# Shaping a minibinder for a Sphingomonas DUF4258 protein

Our target is a DUF4258 domain-containing protein from Sphingomonas, or possibly one domain of it. The site we are looking at runs from a helix, through a short loop, into a strand.

Here is the target: MTEHHISVTRHAVNRWMQRINPRADYETADAEIRSHARAVCVAADFGCQVVKLASGDRLICDGRSVVTVLARCQGIYCVPGFVL

And here is our starting minibinder, 64 residues long: PSVKEIARIVEETAERLARENGAPSVPAYPEDNIRRIAPGRSAEETLRIILSIQRAIVEAVINQ

Predicted complex (target, then binder):
């Protein structure tokens, strides 16, 4: 596999651990997010800010950086005060 | 169709195409991205352009 360069923010890793895989430690969560690096790079190339996983969960991206993660059950901005 | 309805269609299409092609994840355009593309275009033209891009995105993901 050719390694694609992406950034994964500390915030995104923390949200992955909170929302997606509570059993993952930080290093595991970081690696799980980075396993989608190809899709993140394609998203950046096409100007998409969302990478949708087969689970229905979403990676929220700014260029080649994953900046947060939403679980399937979390609609985008469903209620006031929702913290990304 | 509204931008919100376009976003829903695009997301559903992205999921379906990814699933059909065995991709574990696929980029999709959220409502905010659609709002950046829509100025100067009809809703129908916006949808056509974005679905065409969505197909190209799926091809890029699966052909790597």
């Amino acid at each position: 596999m050719t390694e694609h360069h992406i950034s994964v923010t500390r915030h995104a890793v923390n949200r992955w651990m909170q929302r997606i895989n509570p059993r993952a430690d930080y290093e595991t969560a970081d690696a799980e997010i980075r396993s989608h690096a190809r899709a993140v790079c394609v998203a950046a190339d096409f100007g998409c800010q969302v990478v949708k996983l087969a689970s229905g969960d979403r990676l929220i991206c700014d260029g080649r950086s994953v900046v947060t993660v939403l679980a399937r059950c979390q609609g985008i901005y469903c209620v006031p005060g929702f913290v990304l | 169709p509204s931008v919100k309805e376009i976003a829903r269609i695009v997301e559903e299409t992205a999921e379906r195409l990814a699933r059909e092609n065995g991709a574990p994840s696929v980029p999709a355009y959220p409502e905010d991205n659609i709002r950046r593309i829509a100025p100067g275009r009809s809703a129908e033209e916006t949808l056509r352009i974005i679905l065409s891009i969505q197909r190209a995105i799926v091809e890029a993901v699966i052909n790597q």

Binder residues 24 to 28 form backbone hydrogen bonds with the target's Val50, Lys52 and Ala54. The binder's first helix makes salt bridges to Lys52 and Arg58, while its third helix rests against Val42 and Phe46.

The structures and the effect of each change are computational predictions, not measurements. We compare each variant with the parent sequence, meaning the best design up to that point.

## 1. p.Gln64Asp

We begin with p.Gln64Asp, which is predicted to bind far more weakly than the parent sequence. Gln64, the binder's last residue, leans on the target's Arg38 and hydrogen-bonds to it through the backbone. You might expect aspartate to suit an arginine, yet no reliable complex emerges, and the contacts do not explain why.

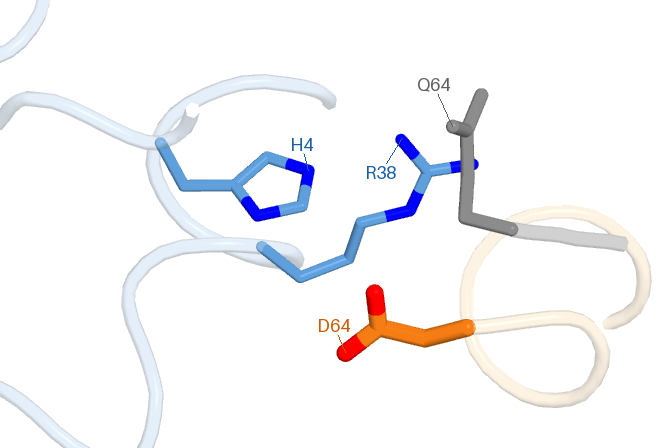
Here is p.Gln64Asp, with the old side chain in gray, the new one in orange, and the target's His4 and Arg38 in blue. Dashes in these pictures mark polar contacts in a single prediction; only those that persist from model to model count as bonds in the text.

## 2. p.Ser25Gln

In the binder's strand, p.Ser25Gln underperforms badly in silico. Serine hydrogen-bonds to the target's His36 and fits against both His36 and Leu53. With glutamine, the binder's placement becomes uncertain. Glutamine can form hydrogen bonds too, so its extra length is the likelier problem.

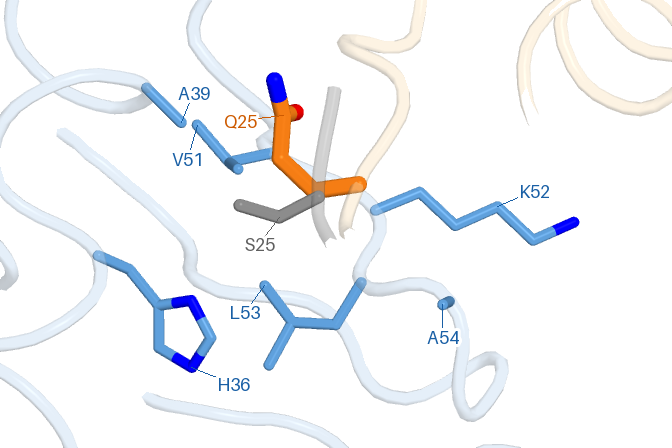
The change p.Ser25Gln appears with target residues including His36 and Leu53.

## 3. p.Ala60Gly

Moving to the third helix, p.Ala60Gly gives much weaker predicted binding. Alanine's methyl group touches the target's Val42 and Phe46, and without it we get no dependable binding arrangement. Glycine may cost both hydrophobic contact and helix stability.

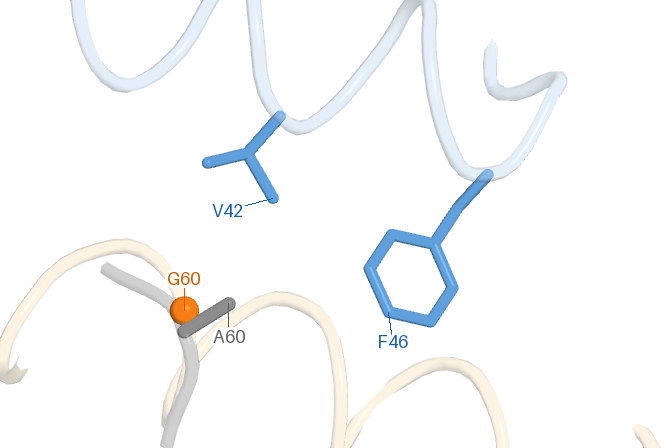
We see p.Ala60Gly overlaid on the parent sequence's pose, beside target Val42 and Phe46.

## 4. p.Pro27Phe

With p.Pro27Phe, the binder is expected to bind far more weakly. This strand proline nestles among the target's Ala39, Val42, Ala43 and Cys48, whereas the variant cannot be placed with confidence. Phenylalanine is suitably nonpolar, but it is probably too bulky, and it gives up proline's backbone restraint.

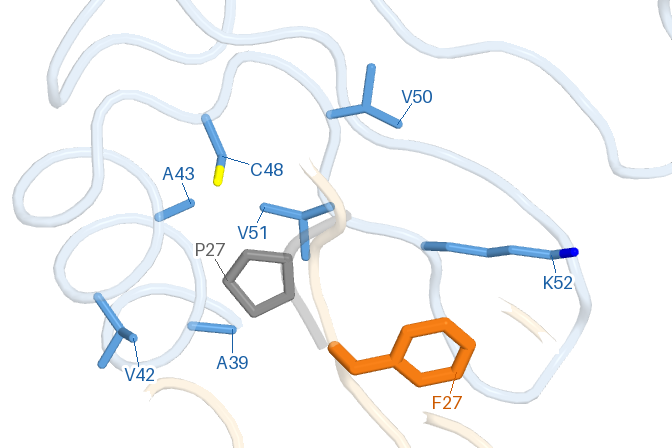
Around p.Pro27Phe lie target residues including Ala39, Val42, Ala43 and Cys48.

## 5. p.Ser25Met

Back at position 25, p.Ser25Met underperforms in silico by a wide margin. Methionine cannot reproduce serine's hydrogen bond to the target's His36, and the modelled complex is unreliable. A polar and a nonpolar replacement have now fared alike, suggesting little room for a long side chain.

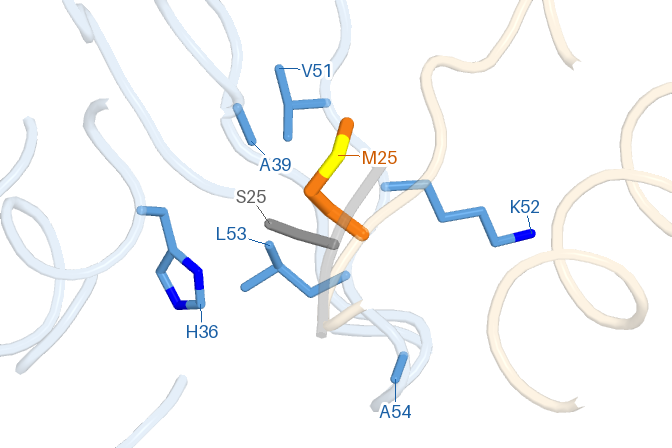
This view shows p.Ser25Met near target His36, Leu53 and their neighbours.

## 6. p.Pro30Thr

In the loop after the binder's strand, p.Pro30Thr is predicted to bind far more tightly. Both proline and threonine rest on the target's Val50, so the contacts alone do not account for the gain. Perhaps releasing proline's ring lets the loop settle more comfortably. This variant becomes the parent sequence.

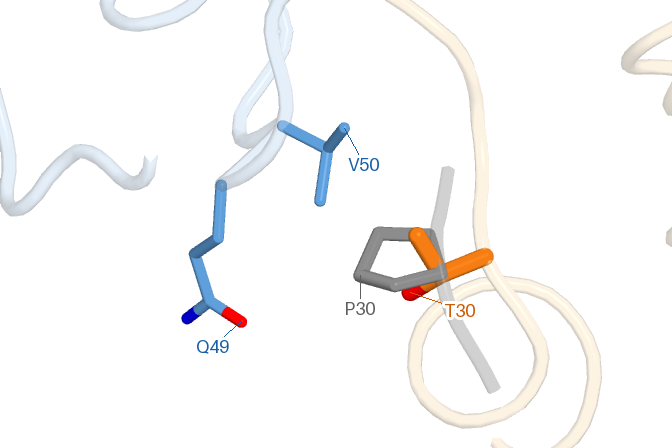
Target Gln49 and Val50 are drawn beside p.Pro30Thr.

## 7. p.Gln64Ser

At the binder's tail, p.Gln64Ser leaves predicted binding about the same. In the current parent sequence, glutamine hydrogen-bonds to the target's His4 and lies against Arg38. Serine instead hydrogen-bonds to Arg38, apparently an even trade. We keep glutamine.

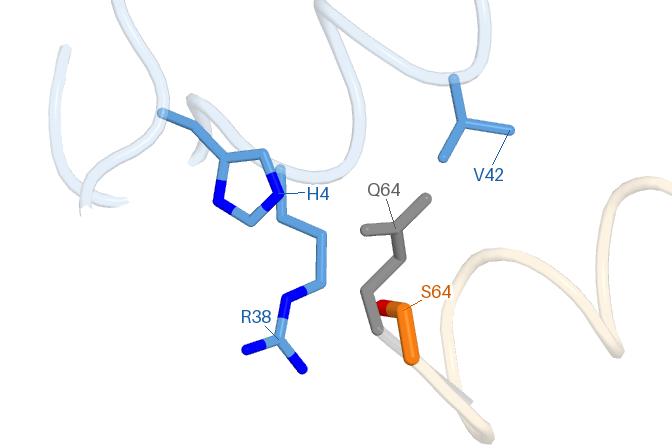
Here p.Gln64Ser is shown with target His4, Arg38 and Val42.

## 8. p.Ile49Ala

The third-helix change p.Ile49Ala sharply underperforms in silico. Neither side chain makes a lasting contact with the target, so the interface offers no direct explanation. Isoleucine may support the binder's own fold, with alanine leaving a gap.

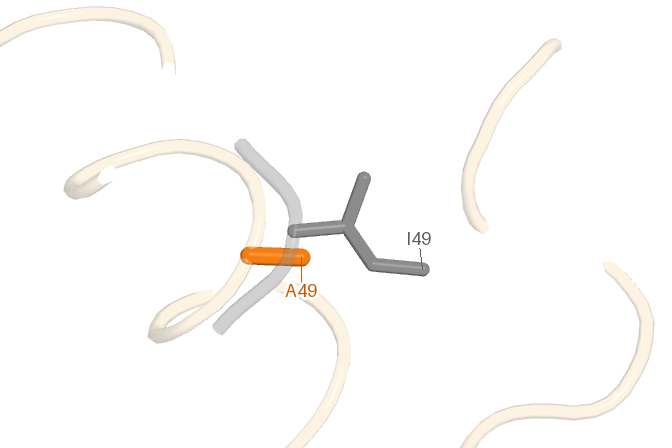
This is p.Ile49Ala, with no target residue near enough to draw.

## 9. p.Ile57Phe

Further along that helix, p.Ile57Phe roughly matches the parent sequence in silico. Isoleucine contacts the target's Phe46, while phenylalanine reaches Val42, Ala43 and Val51.

Other contacts shift too. The binder's Ala28 now packs against Val50, and its Asn33 and Ala60 gain hydrogen bonds to Gln49 and Arg38, respectively. Meanwhile, its Ser25 loses His36 and its Glu11 stops packing against Lys52. Gains and losses seem to cancel, and isoleucine stays.

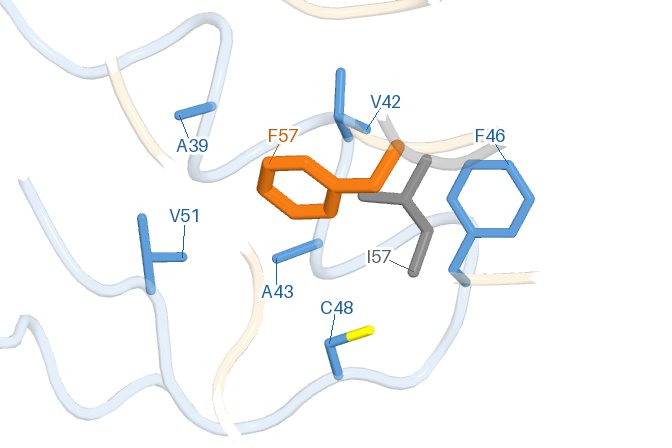
We see p.Ile57Phe among target residues including Val42, Ala43, Phe46 and Val51.

## 10. p.Glu15Asp

Turning to the first helix, p.Glu15Asp outperforms the parent sequence in silico. Either acid lies against the target's Lys52 and forms a salt bridge with it. The shorter aspartate may sacrifice less flexibility in doing so, though the unchanged contacts cannot confirm that. We carry Asp15 forward alongside Thr30.

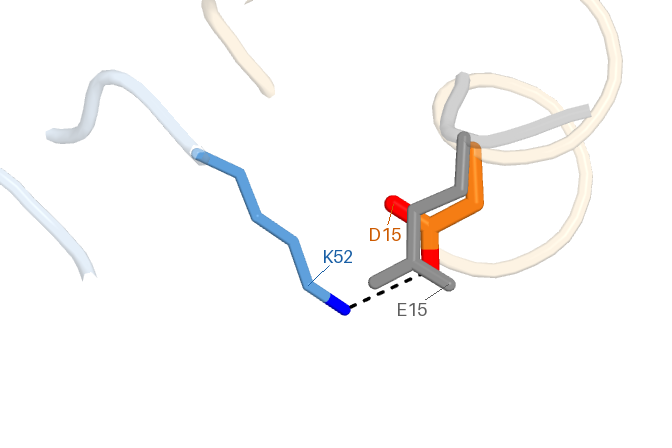
The target's Lys52 appears next to p.Glu15Asp.

## 11. p.Gln64Ser

Repeated on this new parent sequence, p.Gln64Ser is predicted to bind about as tightly. Glutamine now simply rests on the target's Arg38. Serine preserves that contact and adds a hydrogen bond through its backbone, so an extra bond in a model need not bring a benefit. Glutamine remains.

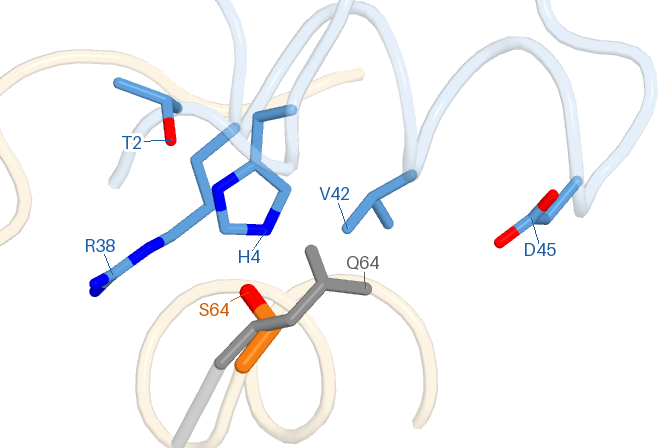
This view of p.Gln64Ser includes target His4, Arg38, Val42 and Asp45.

## 12. p.Ile53Gln

Much weaker binding is predicted for p.Ile53Gln, in the third helix. Isoleucine sits against the target's Phe46, which glutamine only grazes. The binder's Tyr29 also loses its hydrogen bond to the Phe46 backbone. A polar amide seems a poor partner for this aromatic ring, and the disturbance appears to reach the binder's loop.

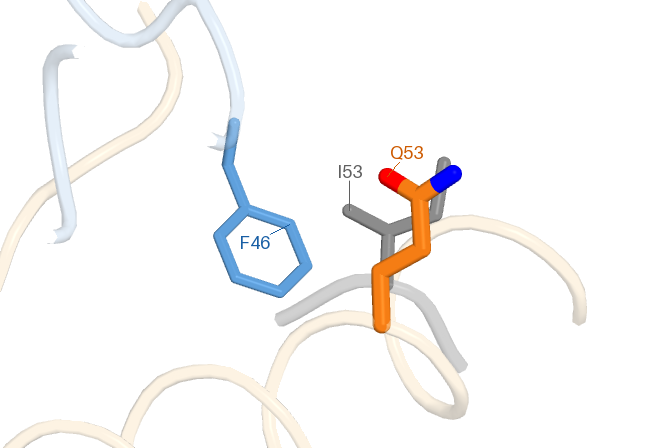
Here is p.Ile53Gln beside the target's Phe46.

## 13. p.Pro27Glu

Returning to the strand, we find that p.Pro27Glu greatly underperforms in silico. Proline's fit against the target's Ala39, Val42, Ala43 and Cys48 gives way to an uncertain complex. Burying a charge there is probably costly, on top of losing the compact ring.

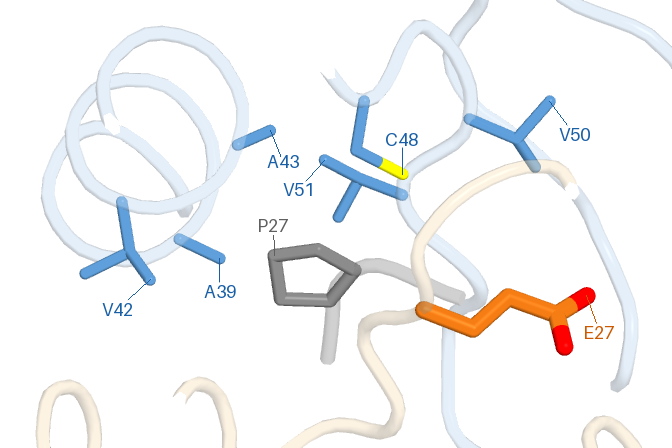
The p.Pro27Glu variant is laid onto the parent sequence's pose, near target Ala39, Val42, Ala43 and Cys48.

## 14. p.Pro27Met

At the same position, p.Pro27Met is predicted to bind far more weakly. Methionine is flexible and hydrophobic, yet putting it in proline's pocket yields no trustworthy arrangement. Taken with phenylalanine and glutamate, this suggests that proline's small size or rigidity matters beyond simple hydrophobicity.

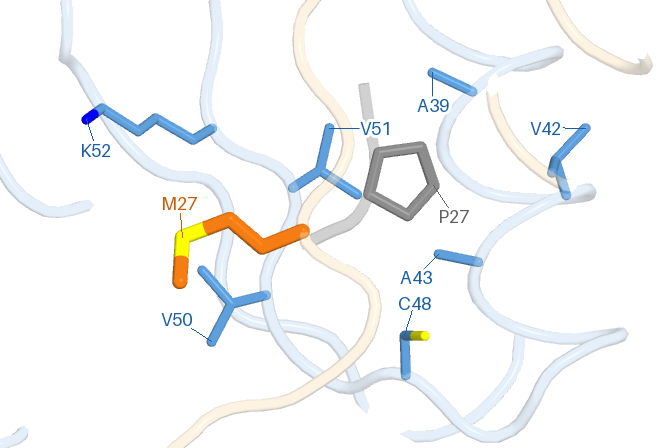
Target residues including Ala39, Val42, Ala43 and Cys48 surround p.Pro27Met.

## 15. p.Ala28Ile

One residue along, in the binder's loop, p.Ala28Ile outperforms the parent sequence in silico. The backbone hydrogen bond to the target's Val50 persists, and the larger side chain now reaches Lys52. The binder's Tyr29 also gains packing against Phe46. Isoleucine favors extended backbones and can cover lysine's hydrocarbon stem, either of which could help. We keep this change.

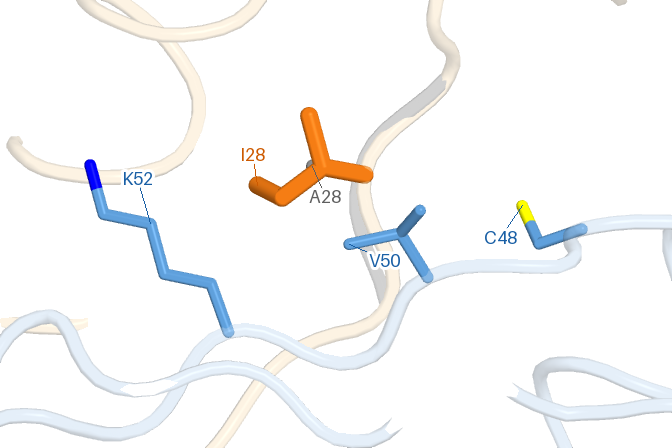
We see p.Ala28Ile with target Cys48, Val50 and Lys52.

## 16. p.Ala23Leu

In the loop before the strand, p.Ala23Leu makes no appreciable difference in silico. Alanine has no consistent target contact, and leucine merely brushes the target's Ala54. Elsewhere, the binder's Ala60 picks up Phe46, while its Gln64 hydrogen-bonds to His4 and touches Arg38. Position 23 seems peripheral, and we retain alanine.

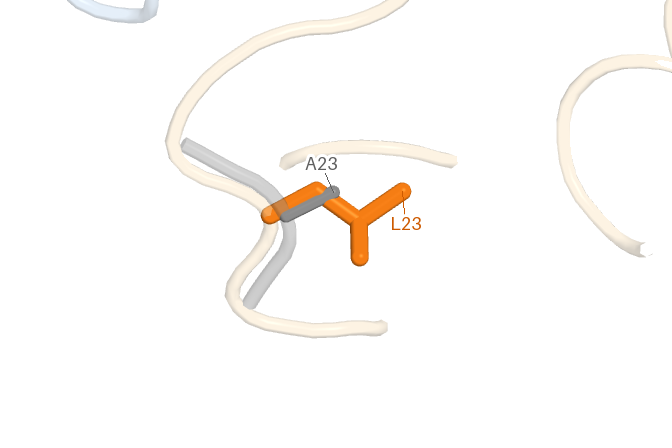
The change p.Ala23Leu is shown without target residues, as none lies close enough.

## What this target wants

Our best design is p.Glu15Asp + p.Ala28Ile + p.Pro30Thr. It is predicted to bind far more tightly than the start, with a confidently modelled interface.

Here is its sequence: PSVKEIARIVEETADRLARENGAPSVPIYTEDNIRRIAPGRSAEETLRIILSIQRAIVEAVINQ

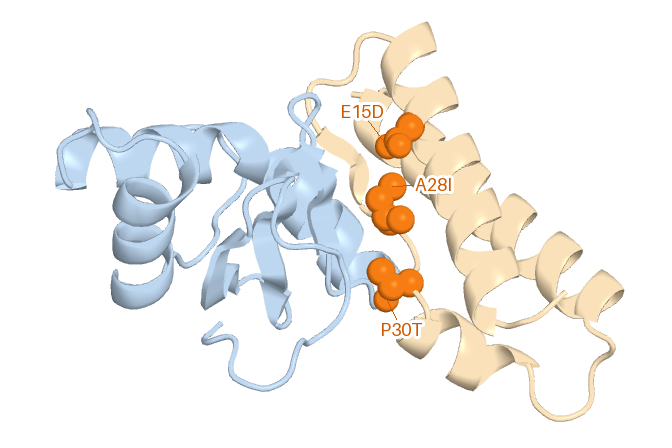
The whole complex shows the target in pale blue, the binder in pale orange, and the side chains that differ from the start as orange spheres.

The predictions favor a binder that pairs its backbone with the target's strand through positions 24, 26 and 28. Along that stretch, they prefer a small hydrogen-bonding serine at 25, a compact proline at 27, and the branched isoleucine and threonine at 28 and 30. The binder's Tyr29 and Asn33 hydrogen-bond to the target backbone at Phe46 and Gly47.

Acids at binder positions 11 and 15 engage the target's Lys52, with aspartate preferred at 15. Nonpolar side chains at 53, 56, 57, 60 and 61 face the target's Val42 and Phe46. There is some latitude, since leucine at 23, phenylalanine at 57 and serine at 64 are all tolerated.

Finally, the predictions favor avoiding long side chains at 25, bulky or charged replacements for Pro27, a polar residue at 53, aspartate at 64, and any trimming of Ile49 to alanine or Ala60 to glycine.